The CdiI immunity protein domain-containing protein from Cytophagales poses a mixed chemical problem. The site runs from a greasy N-terminal segment, through a polar loop, to helices that display aromatic rings beside many acidic side chains. A binder has to cover the nonpolar surfaces without leaving nearby charges buried and unpaired.

The target sequence is: MFNWLFGKKQKQLTKFEYYEKWDFYGLLDDLHIAEEMLKNKNSGYSGEFDSVEQFREALEDEIDWIEYNNKTDLTQIHQWFLPTGVWDDFAGPDGLELGNRISKRTSKWIKGTAEERKRQ

The starting design, a 91-residue minibinder, is: MTLLELLEELLRRHPSLALLPDPDGSAGRLVRPRPGGRPRFVGMNVRNEDGRLVVLAAADKSDEPEAMTFDRDEDVDERNRAALEAVAAAD

Computed backbone of the complex, before any changes:
């Protein structure tokens, strides 16, 4: 049942906007996986956060801003997931591939990049 | 078999999957709902472009998606059917 695809009030997406939705859903999925992984961690240290739970709560808040409040500047997420960032401090080797993927996906959404300026 | 008929068949064969409408347009995404959690994206979305259906799909979500375009009454060829089946079967 797919009547919602053919609704009278349909918005026409550009090719760029449609590919951005693909990237967005993929990134959102990765971020939710990362948050879930932190629920299974009990220790670790980062200079920015007092505990893994504090980081998980901050990450959850950022995901909510992105998903529900149309936040498009992903600099904070990008910085947390850099190879020496906060994620590396808490997730350990099991999170390396995921962290690298999140860092790569968010790189085009940081403020002041050439890719951000193209979207303008 | 048209794209819509194929999508209905894939959802029937894969009861863990659902096709969710996007809130902001005539598009949707394939997901795996989770108990007590947010749905997981399963590397396929679909949109309506002036009466034609455009699909982006990849069995590995880290890959660049393949774009496919279908008229509503157009049969999905064997290649495109296999690609969409691989997405539905992917973890």
């Amino acid at each position: 049942m797919f009547n919602w695809l053919f609704g009278k009030k349909q918005k026409q997406l550009t090719k760029f906007e449609y590919y951005e939705k693909w990237d967005f859903y993929g990134l959102l999925d990765d971020l939710h996986i990362a948050e879930e992984m932190l629920k299974n961690k009990n220790s670790g240290y980062s200079g920015e956060f007092d505990s893994v739970e504090q980081f998980r709560e901050a990450l959850e808040d950022e995901i909510d801003w992105i998903e529900y409040n149309n936040k498009t500047d992903l600099t904070q997420i990008h910085q947390w997931f850099l190879p020496t960032g906060v994620w590396d401090d808490f997730a350990g080797p099991d999170g390396l591939e995921l962290g690298n993927r999140i860092s790569k996906r968010t790189s085009k959404w940081i403020k002041g990049t050439a890719e951000e300026r193209k979207r303008q | 078999m048209t794209l819509l008929e194929l999508l209905e068949e894939l959802l029937r064969r894969h009861p863990s999957l659902a096709l969710l409408p996007d809130p902001d347009g005539s598009a949707g995404r394939l997901v795996r709902p989770r108990p007590g959690g947010r749905p997981r994206f399963v590397g396929m979305n679909v949109r309506n472009e002036d009466g034609r259906l455009v699909v982006l799909a990849a069995a590995d979500k880290s890959d660049e998606p393949e774009a496919m375009t279908f008229d509503r009454d157009e049969d999905v060829d064997e290649r495109n059917r296999a690609a969409l089946e691989a997405v539905a079967a992917a973890d």

All complexes described here are models, and the binding outcomes drawn from them are predictions, not measurements.

## Step 1: L56Y

The binder's Leu56, on strand 4, rests against target Tyr18, Tyr19 and Trp22. With L56Y installed, the design is predicted to be an inferior binder. The variant cannot be placed reliably on the target, so its contacts are unknown, but a rigid phenol may be too large for this aromatic cluster. Leucine stays.

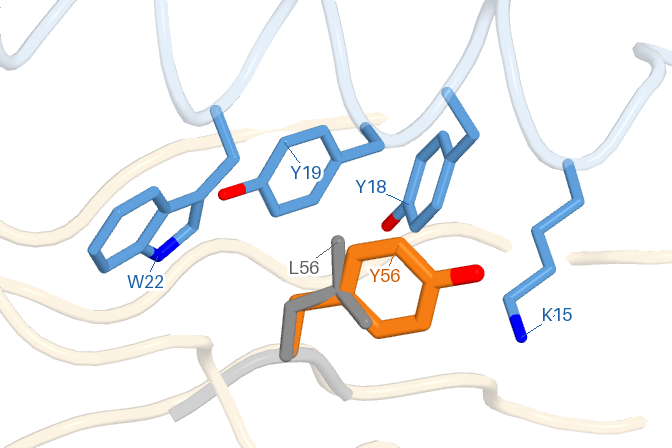
L56Y beside target Tyr18, Tyr19 and Trp22, with the old side chain in gray, the new one in orange and target residues in blue. Each close-up shows one of several predicted models, with close polar atoms joined by dashes; the text follows the consensus of the predictions, so the two can differ.

## Step 2: D22K

Asp22, in a binder loop, lies against target Tyr25 and hydrogen-bonds to it. The D22K variant shows poorer predicted binding than the start. No dependable complex emerges, though reversing the charge plausibly removes a hydrogen-bond acceptor and brings repulsion from target Lys21. Aspartate is kept.

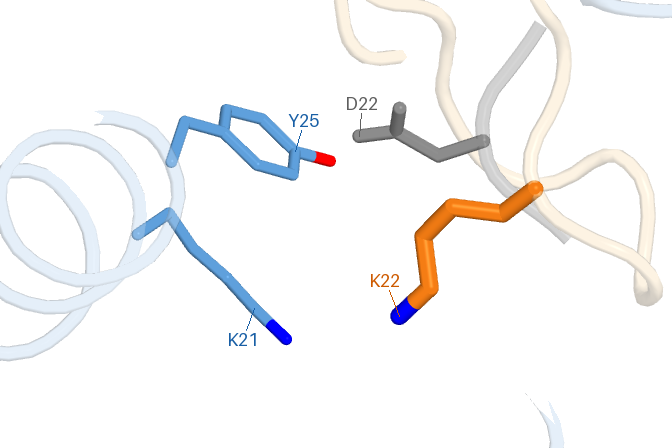
D22K with target Lys21 and Tyr25.

## Step 3: A58W

The binder's loop residue Ala58 touches target Trp22. If the binder is given A58W, it will likely bind the target worse. The modelled arrangement is uncertain, but a space that suits a methyl group may have no room for an indole. The start remains the best design so far.

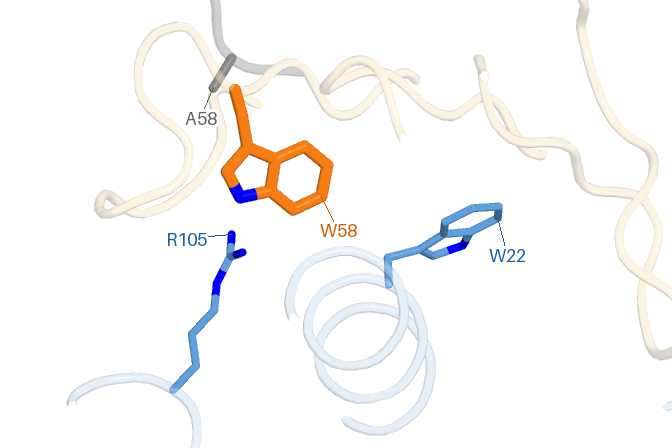
A58W with target Trp22 and Arg105.

## Step 4: L53N

Leu53, on binder strand 4, meets the ring of target Phe6. With L53N installed, the design is expected to prove a far inferior binder, and leucine stays. There is no trustworthy geometry to interpret. A polar amide may suit this greasy patch badly, or may unsettle the binder's own fold.

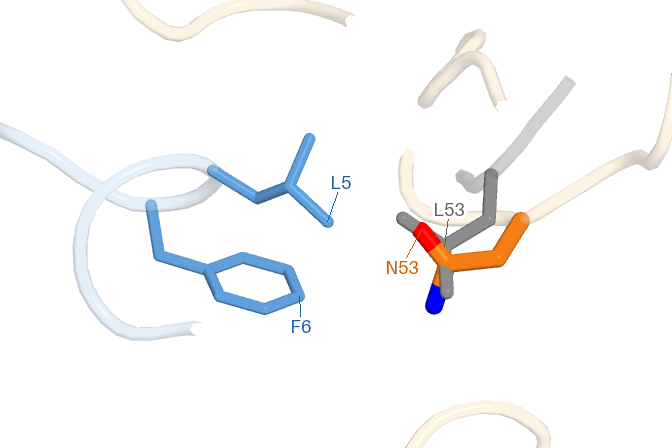
L53N, laid onto the earlier design's pose, with target Leu5 and Phe6.

## Step 5: R47H

Arg47, on binder strand 3, hydrogen-bonds to the backbone of target Leu13 and meets Tyr18 through both packing and a backbone hydrogen bond. The R47H variant shows far better predicted binding and becomes the best design so far.

His47 nestles against target Leu13, Tyr18 and Lys21. Elsewhere, binder Pro23 reaches target Tyr68, binder Arg29 pairs with Glu67, and the backbone of binder Pro39 bonds to His32. Binder Asp24 and Lys61 lose their links to target Lys21 and Arg105, respectively. The compact ring may let the whole interface settle differently.

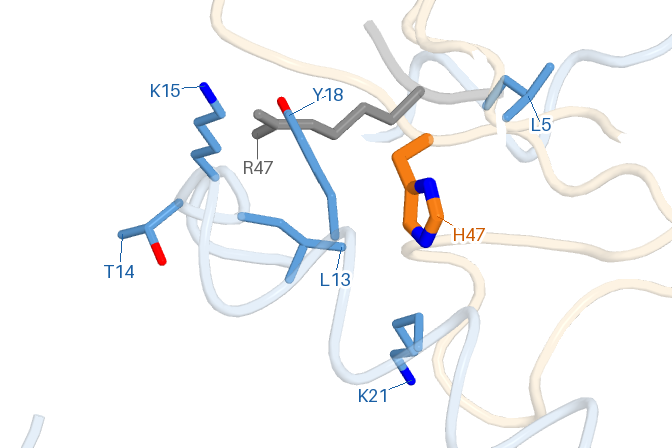
R47H among target residues including Leu13, Tyr18 and Lys21.

## Step 6: A58S

This substitution adds a hydroxyl to binder Ala58, beside target Trp22. Given A58S, the binder will likely bind about as well as the R47H design. Serine keeps the Trp22 contact, which, together with the tryptophan result, suggests that small size matters more here than polarity. Alanine is retained.

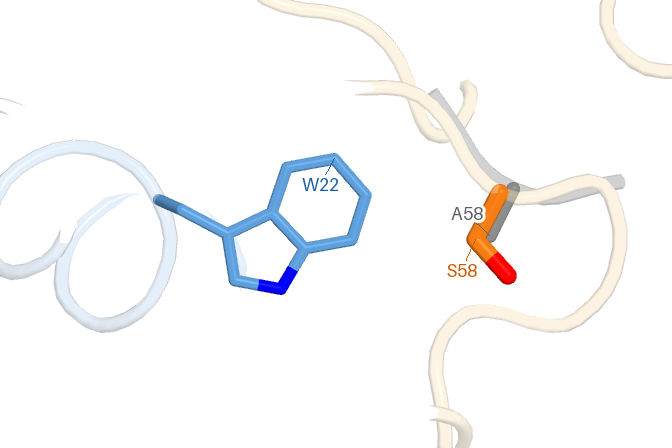
A58S with target Trp22.

## Step 7: E8F

Glu8, on binder helix 1, lies against target Met1 and Phe2. With E8F installed, the design is predicted to be an equivalent binder. Phe8 touches only Phe2. Binder Leu4 moves from target Phe2 to Leu5, and binder Val46 and Asn48 reach Trp4, while binder Leu7 and Leu53 lose Phe2 and Phe6, respectively. These exchanges appear to cancel, and glutamate stays.

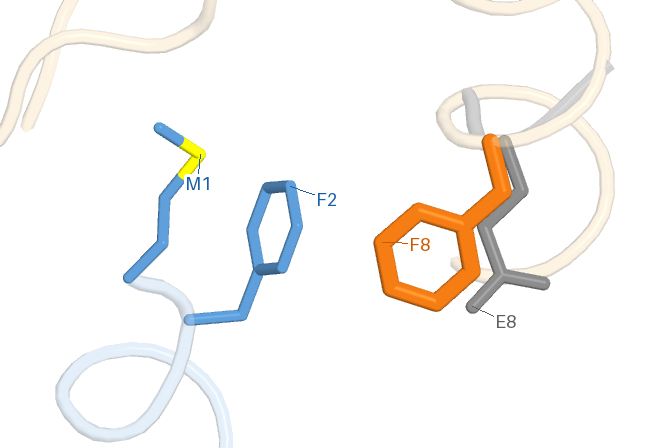
E8F with target Met1 and Phe2.

## Step 8: N48D

Asn48, on binder strand 3, touches target Leu5 and hydrogen-bonds to its backbone. The N48D variant shows essentially unchanged binding in the prediction. Aspartate only grazes target Leu5, Phe6 and Gln10, so the lost hydrogen bond seems to be worth little. The substitution is not carried forward.

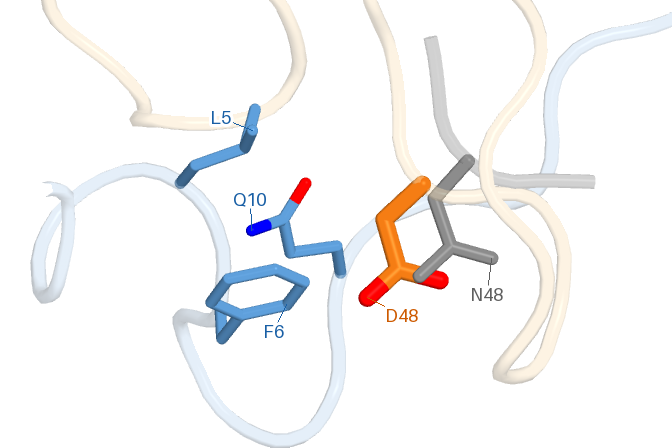
N48D with target Leu5, Phe6 and Gln10.

## Step 9: R34Y

Arg34, in a binder loop, forms a salt bridge with target Glu36. If the binder is given R34Y, it will likely bind no differently. Tyrosine finds no lasting partner, while binder Arg40 gains packing against target Asp29. The bridge may contribute little, as is common where water competes for charges. Arginine stays.

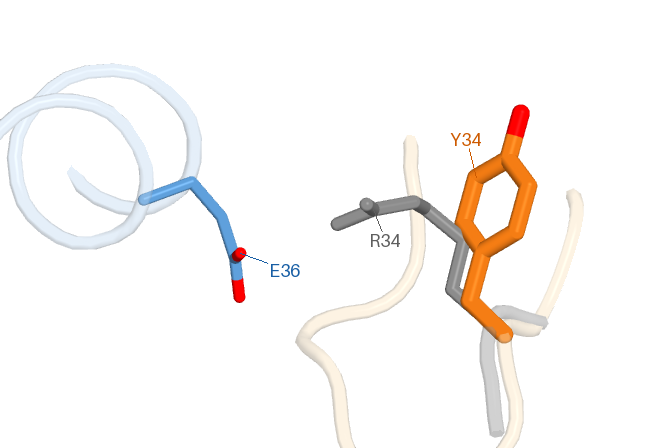
R34Y with target Glu36.

## Step 10: L20E

Leu20, on binder strand 1, only brushes target Glu67. With L20E installed, the design is predicted to be a superior binder, and the substitution joins R47H in the best design so far. Glu20 hydrogen-bonds to target Tyr68, and binder Arg40 settles against target Asp29. That packing also appears with R34Y without net benefit, so the hydrogen bond is the likelier cause.

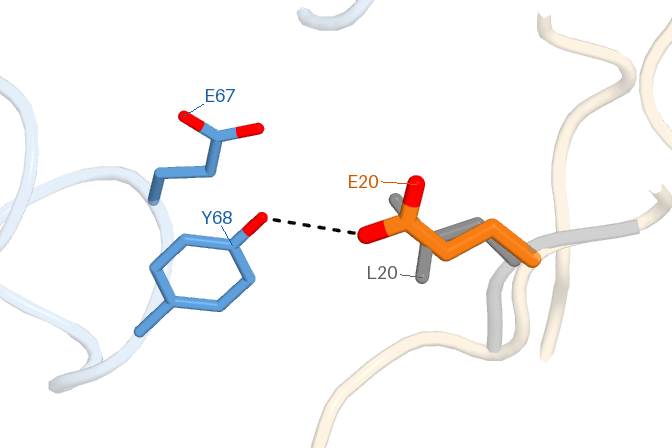
L20E with target Glu67 and Tyr68.

## Step 11: H47R

Binder His47 now rests on target Tyr18, and this substitution restores the original arginine. The H47R variant shows about the same computed binding. Arg47 lies against target Leu13 and Tyr18. The contacts do not explain why undoing a large gain costs so little; histidine's advantage may depend on whether binder Glu20 is present. Histidine is kept.

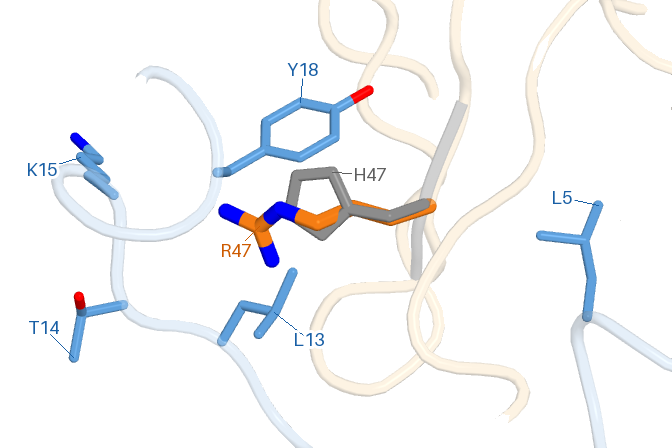
H47R among target residues including Leu13 and Tyr18.

## Step 12: A67S

Ala67, on binder strand 5, scarcely reaches target Tyr19. Given A67S, the binder will likely bind the target much as before. Serine makes the same marginal contact, presumably because it adds little length. The best design so far is unchanged.

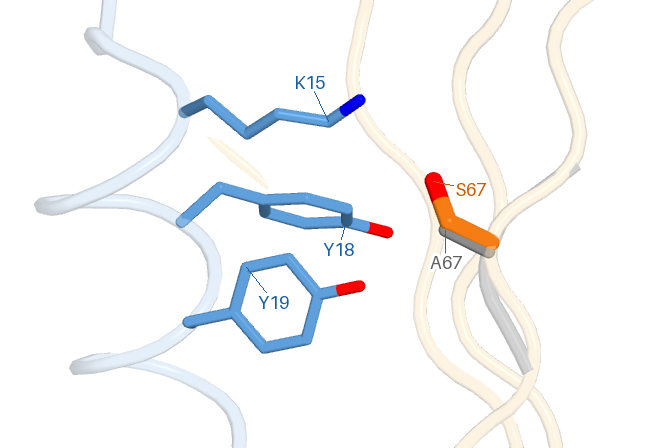
A67S with target Lys15, Tyr18 and Tyr19.

## Step 13: N48I

Binder Asn48 still touches target Leu5 and bonds to its backbone. With N48I installed, the design is expected to prove an equivalent binder. Isoleucine gives up the hydrogen bond and leans on target Leu5 and Phe6. Since aspartate is also accepted, this position appears permissive. Asparagine stays.

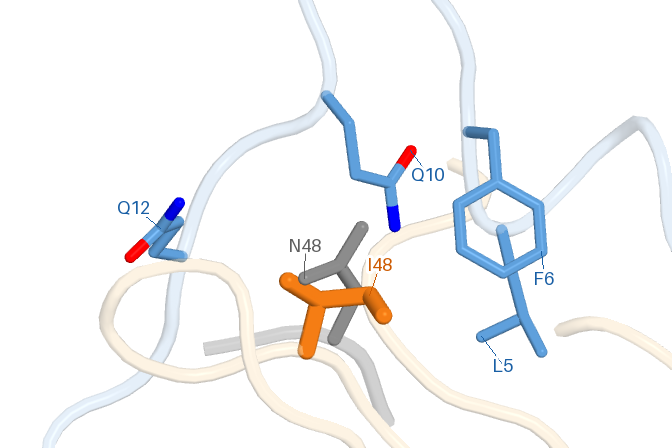
N48I with target Leu5, Phe6, Gln10 and Gln12.

## Step 14: N45M

Asn45, on binder strand 3, sits against target Tyr25. The N45M variant shows unchanged predicted binding and is set aside. Methionine contacts target Leu5 instead. Binder Leu3 and Leu7 gain target Phe6, and binder Asp24 pairs with Lys21, but binder Leu7, Arg38 and Val46 lose Phe2, Glu67 and Leu5, respectively. It looks like an even trade.

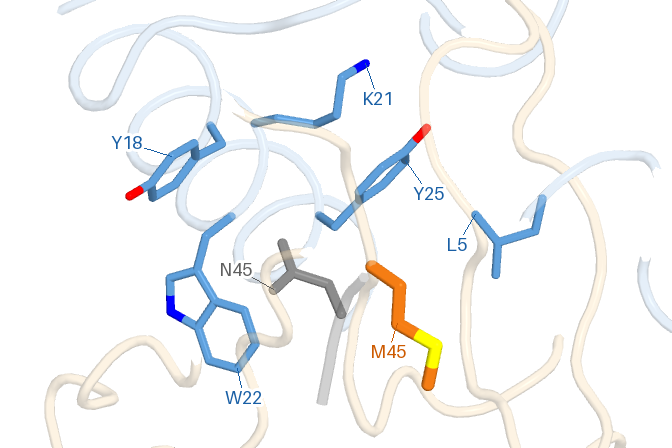
N45M among target residues including Leu5, Lys21 and Tyr25.

## Step 15: P21M

Pro21, on binder strand 1, contacts target Trp4. If the binder is given P21M, it will likely bind the target worse. Methionine keeps that contact, binder Asp24 and Ser26 gain polar links to target Lys21, and binder Pro65 reaches Tyr19. These additions do not account for the decline. Proline, which is retained, may help by restraining the backbone between binder Glu20 and Asp22.

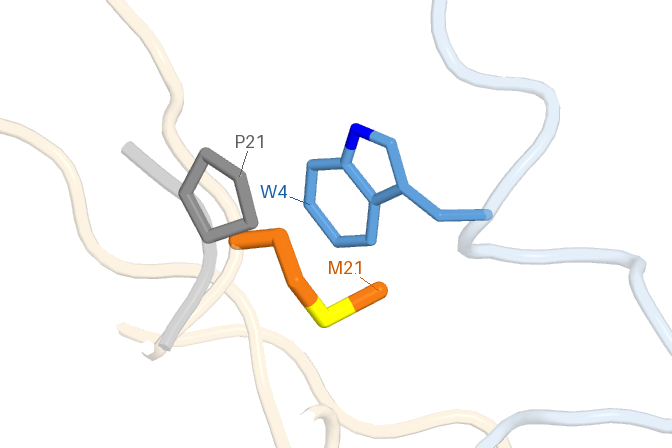
P21M with target Trp4.

## Step 16: E20I

Binder Glu20 hydrogen-bonds to target Tyr68. With E20I installed, the design is predicted to be an inferior binder. Isoleucine has no persistent contact with the target. Like leucine, it cannot accept a hydrogen bond from a phenol, which probably explains why both trail glutamate. Glu20 stays.

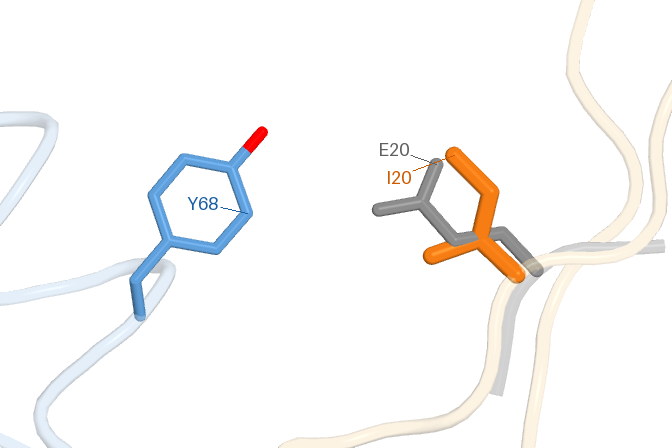
E20I with target Tyr68.

## Step 17: A27V

Ala27, on binder strand 2, lies against target Lys21. The A27V variant shows poorer modelled binding, so alanine is kept. Valine additionally touches target Tyr18, binder Asp24 pairs with target Lys11 and Lys21, and binder Ser26 bonds to Lys21. However, binder Gly36 and Pro39 lose their hold on target Lys39 and His32, respectively. The added bulk may tilt that loop away.

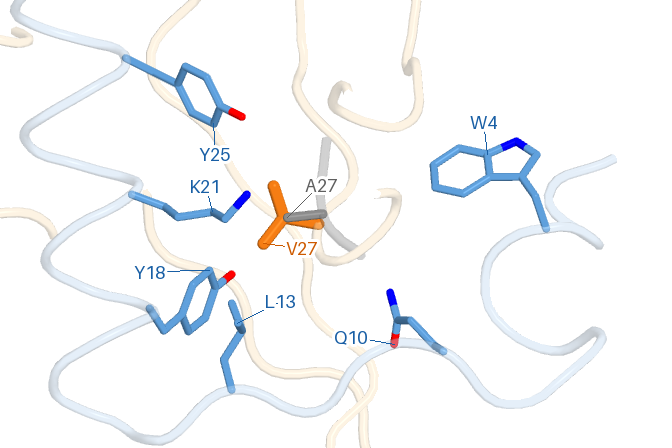
A27V among target residues including Tyr18, Lys21 and Tyr25.

## Step 18: A67L

Binder Ala67 remains at the fringe of target Tyr19. If the binder is given A67L, it will likely bind the target better, and the substitution is kept. Leucine reaches both Tyr18 and Tyr19, probably covering ring surface that alanine and serine are too short to bury. Binder Ser26 and His47 also gain hydrogen bonds to target Gln10, while binder Arg40, Val46 and Leu53 lose packing against Asp29, Leu5 and Phe6, respectively.

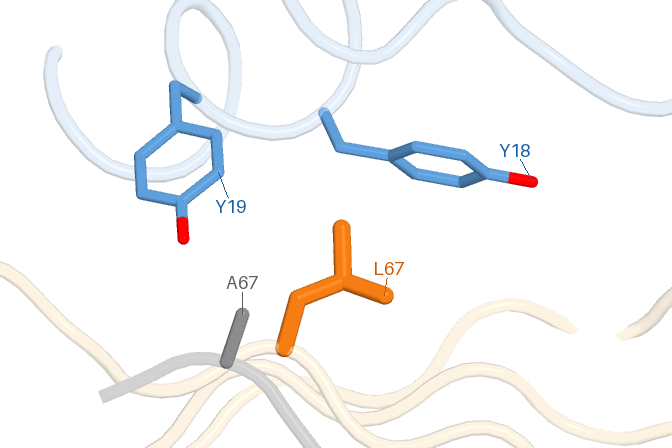
A67L with target Tyr18 and Tyr19.

## What the target wants

The best design overall carries L20E, R47H and A67L. It is predicted to bind far better than the start, with a confidently modelled interface.

Its sequence is: MTLLELLEELLRRHPSLALEPDPDGSAGRLVRPRPGGRPRFVGMNVHNEDGRLVVLAAADKSDEPELMTFDRDEDVDERNRAALEAVAAAD

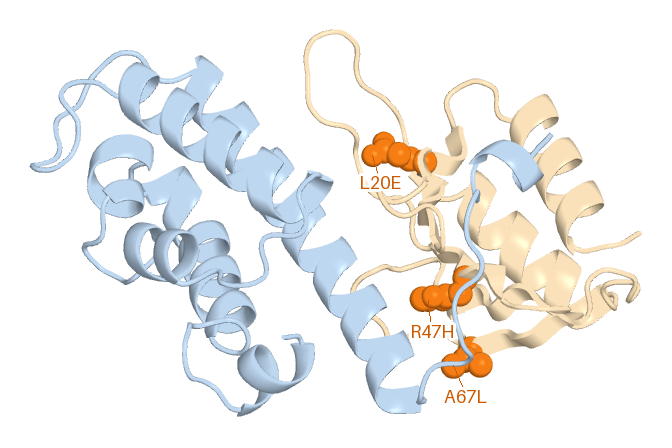
The whole final complex, with the target in pale blue, the binder in pale orange and the side chains changed by L20E, R47H and A67L as orange spheres.

Against target Tyr18, Tyr19 and Trp22, the predictions favor leucine at binder positions 56 and 67 and a small residue at 58. Histidine is the safer choice at binder position 47, although arginine does about as well once Glu20 is present. Tyrosine at 56, tryptophan at 58 and valine at 27 are best avoided, probably because space is tight.

The predictions also favor carboxylates at binder positions 20 and 22, accepting hydrogen bonds from target Tyr68 and Tyr25, with proline between them. Glu20 is preferred to leucine or isoleucine even though it lies near target Glu67, and lysine at 22 is disfavored. Binder position 53 strongly prefers leucine to asparagine, perhaps for structural reasons, since its contact with target Phe6 can disappear without a net penalty.

In the final model, binder Leu7, Leu11 and Leu19 cover target Phe2, and binder Phe41 lies against Trp22 and Tyr25. Binder Arg29, Arg38, Arg40 and Lys61 pair with the target's acidic helices. None of these is varied, so their importance is inferred from contacts alone. Binder positions 8, 34, 45 and 48 tolerate the substitutions tried, with no predicted gain.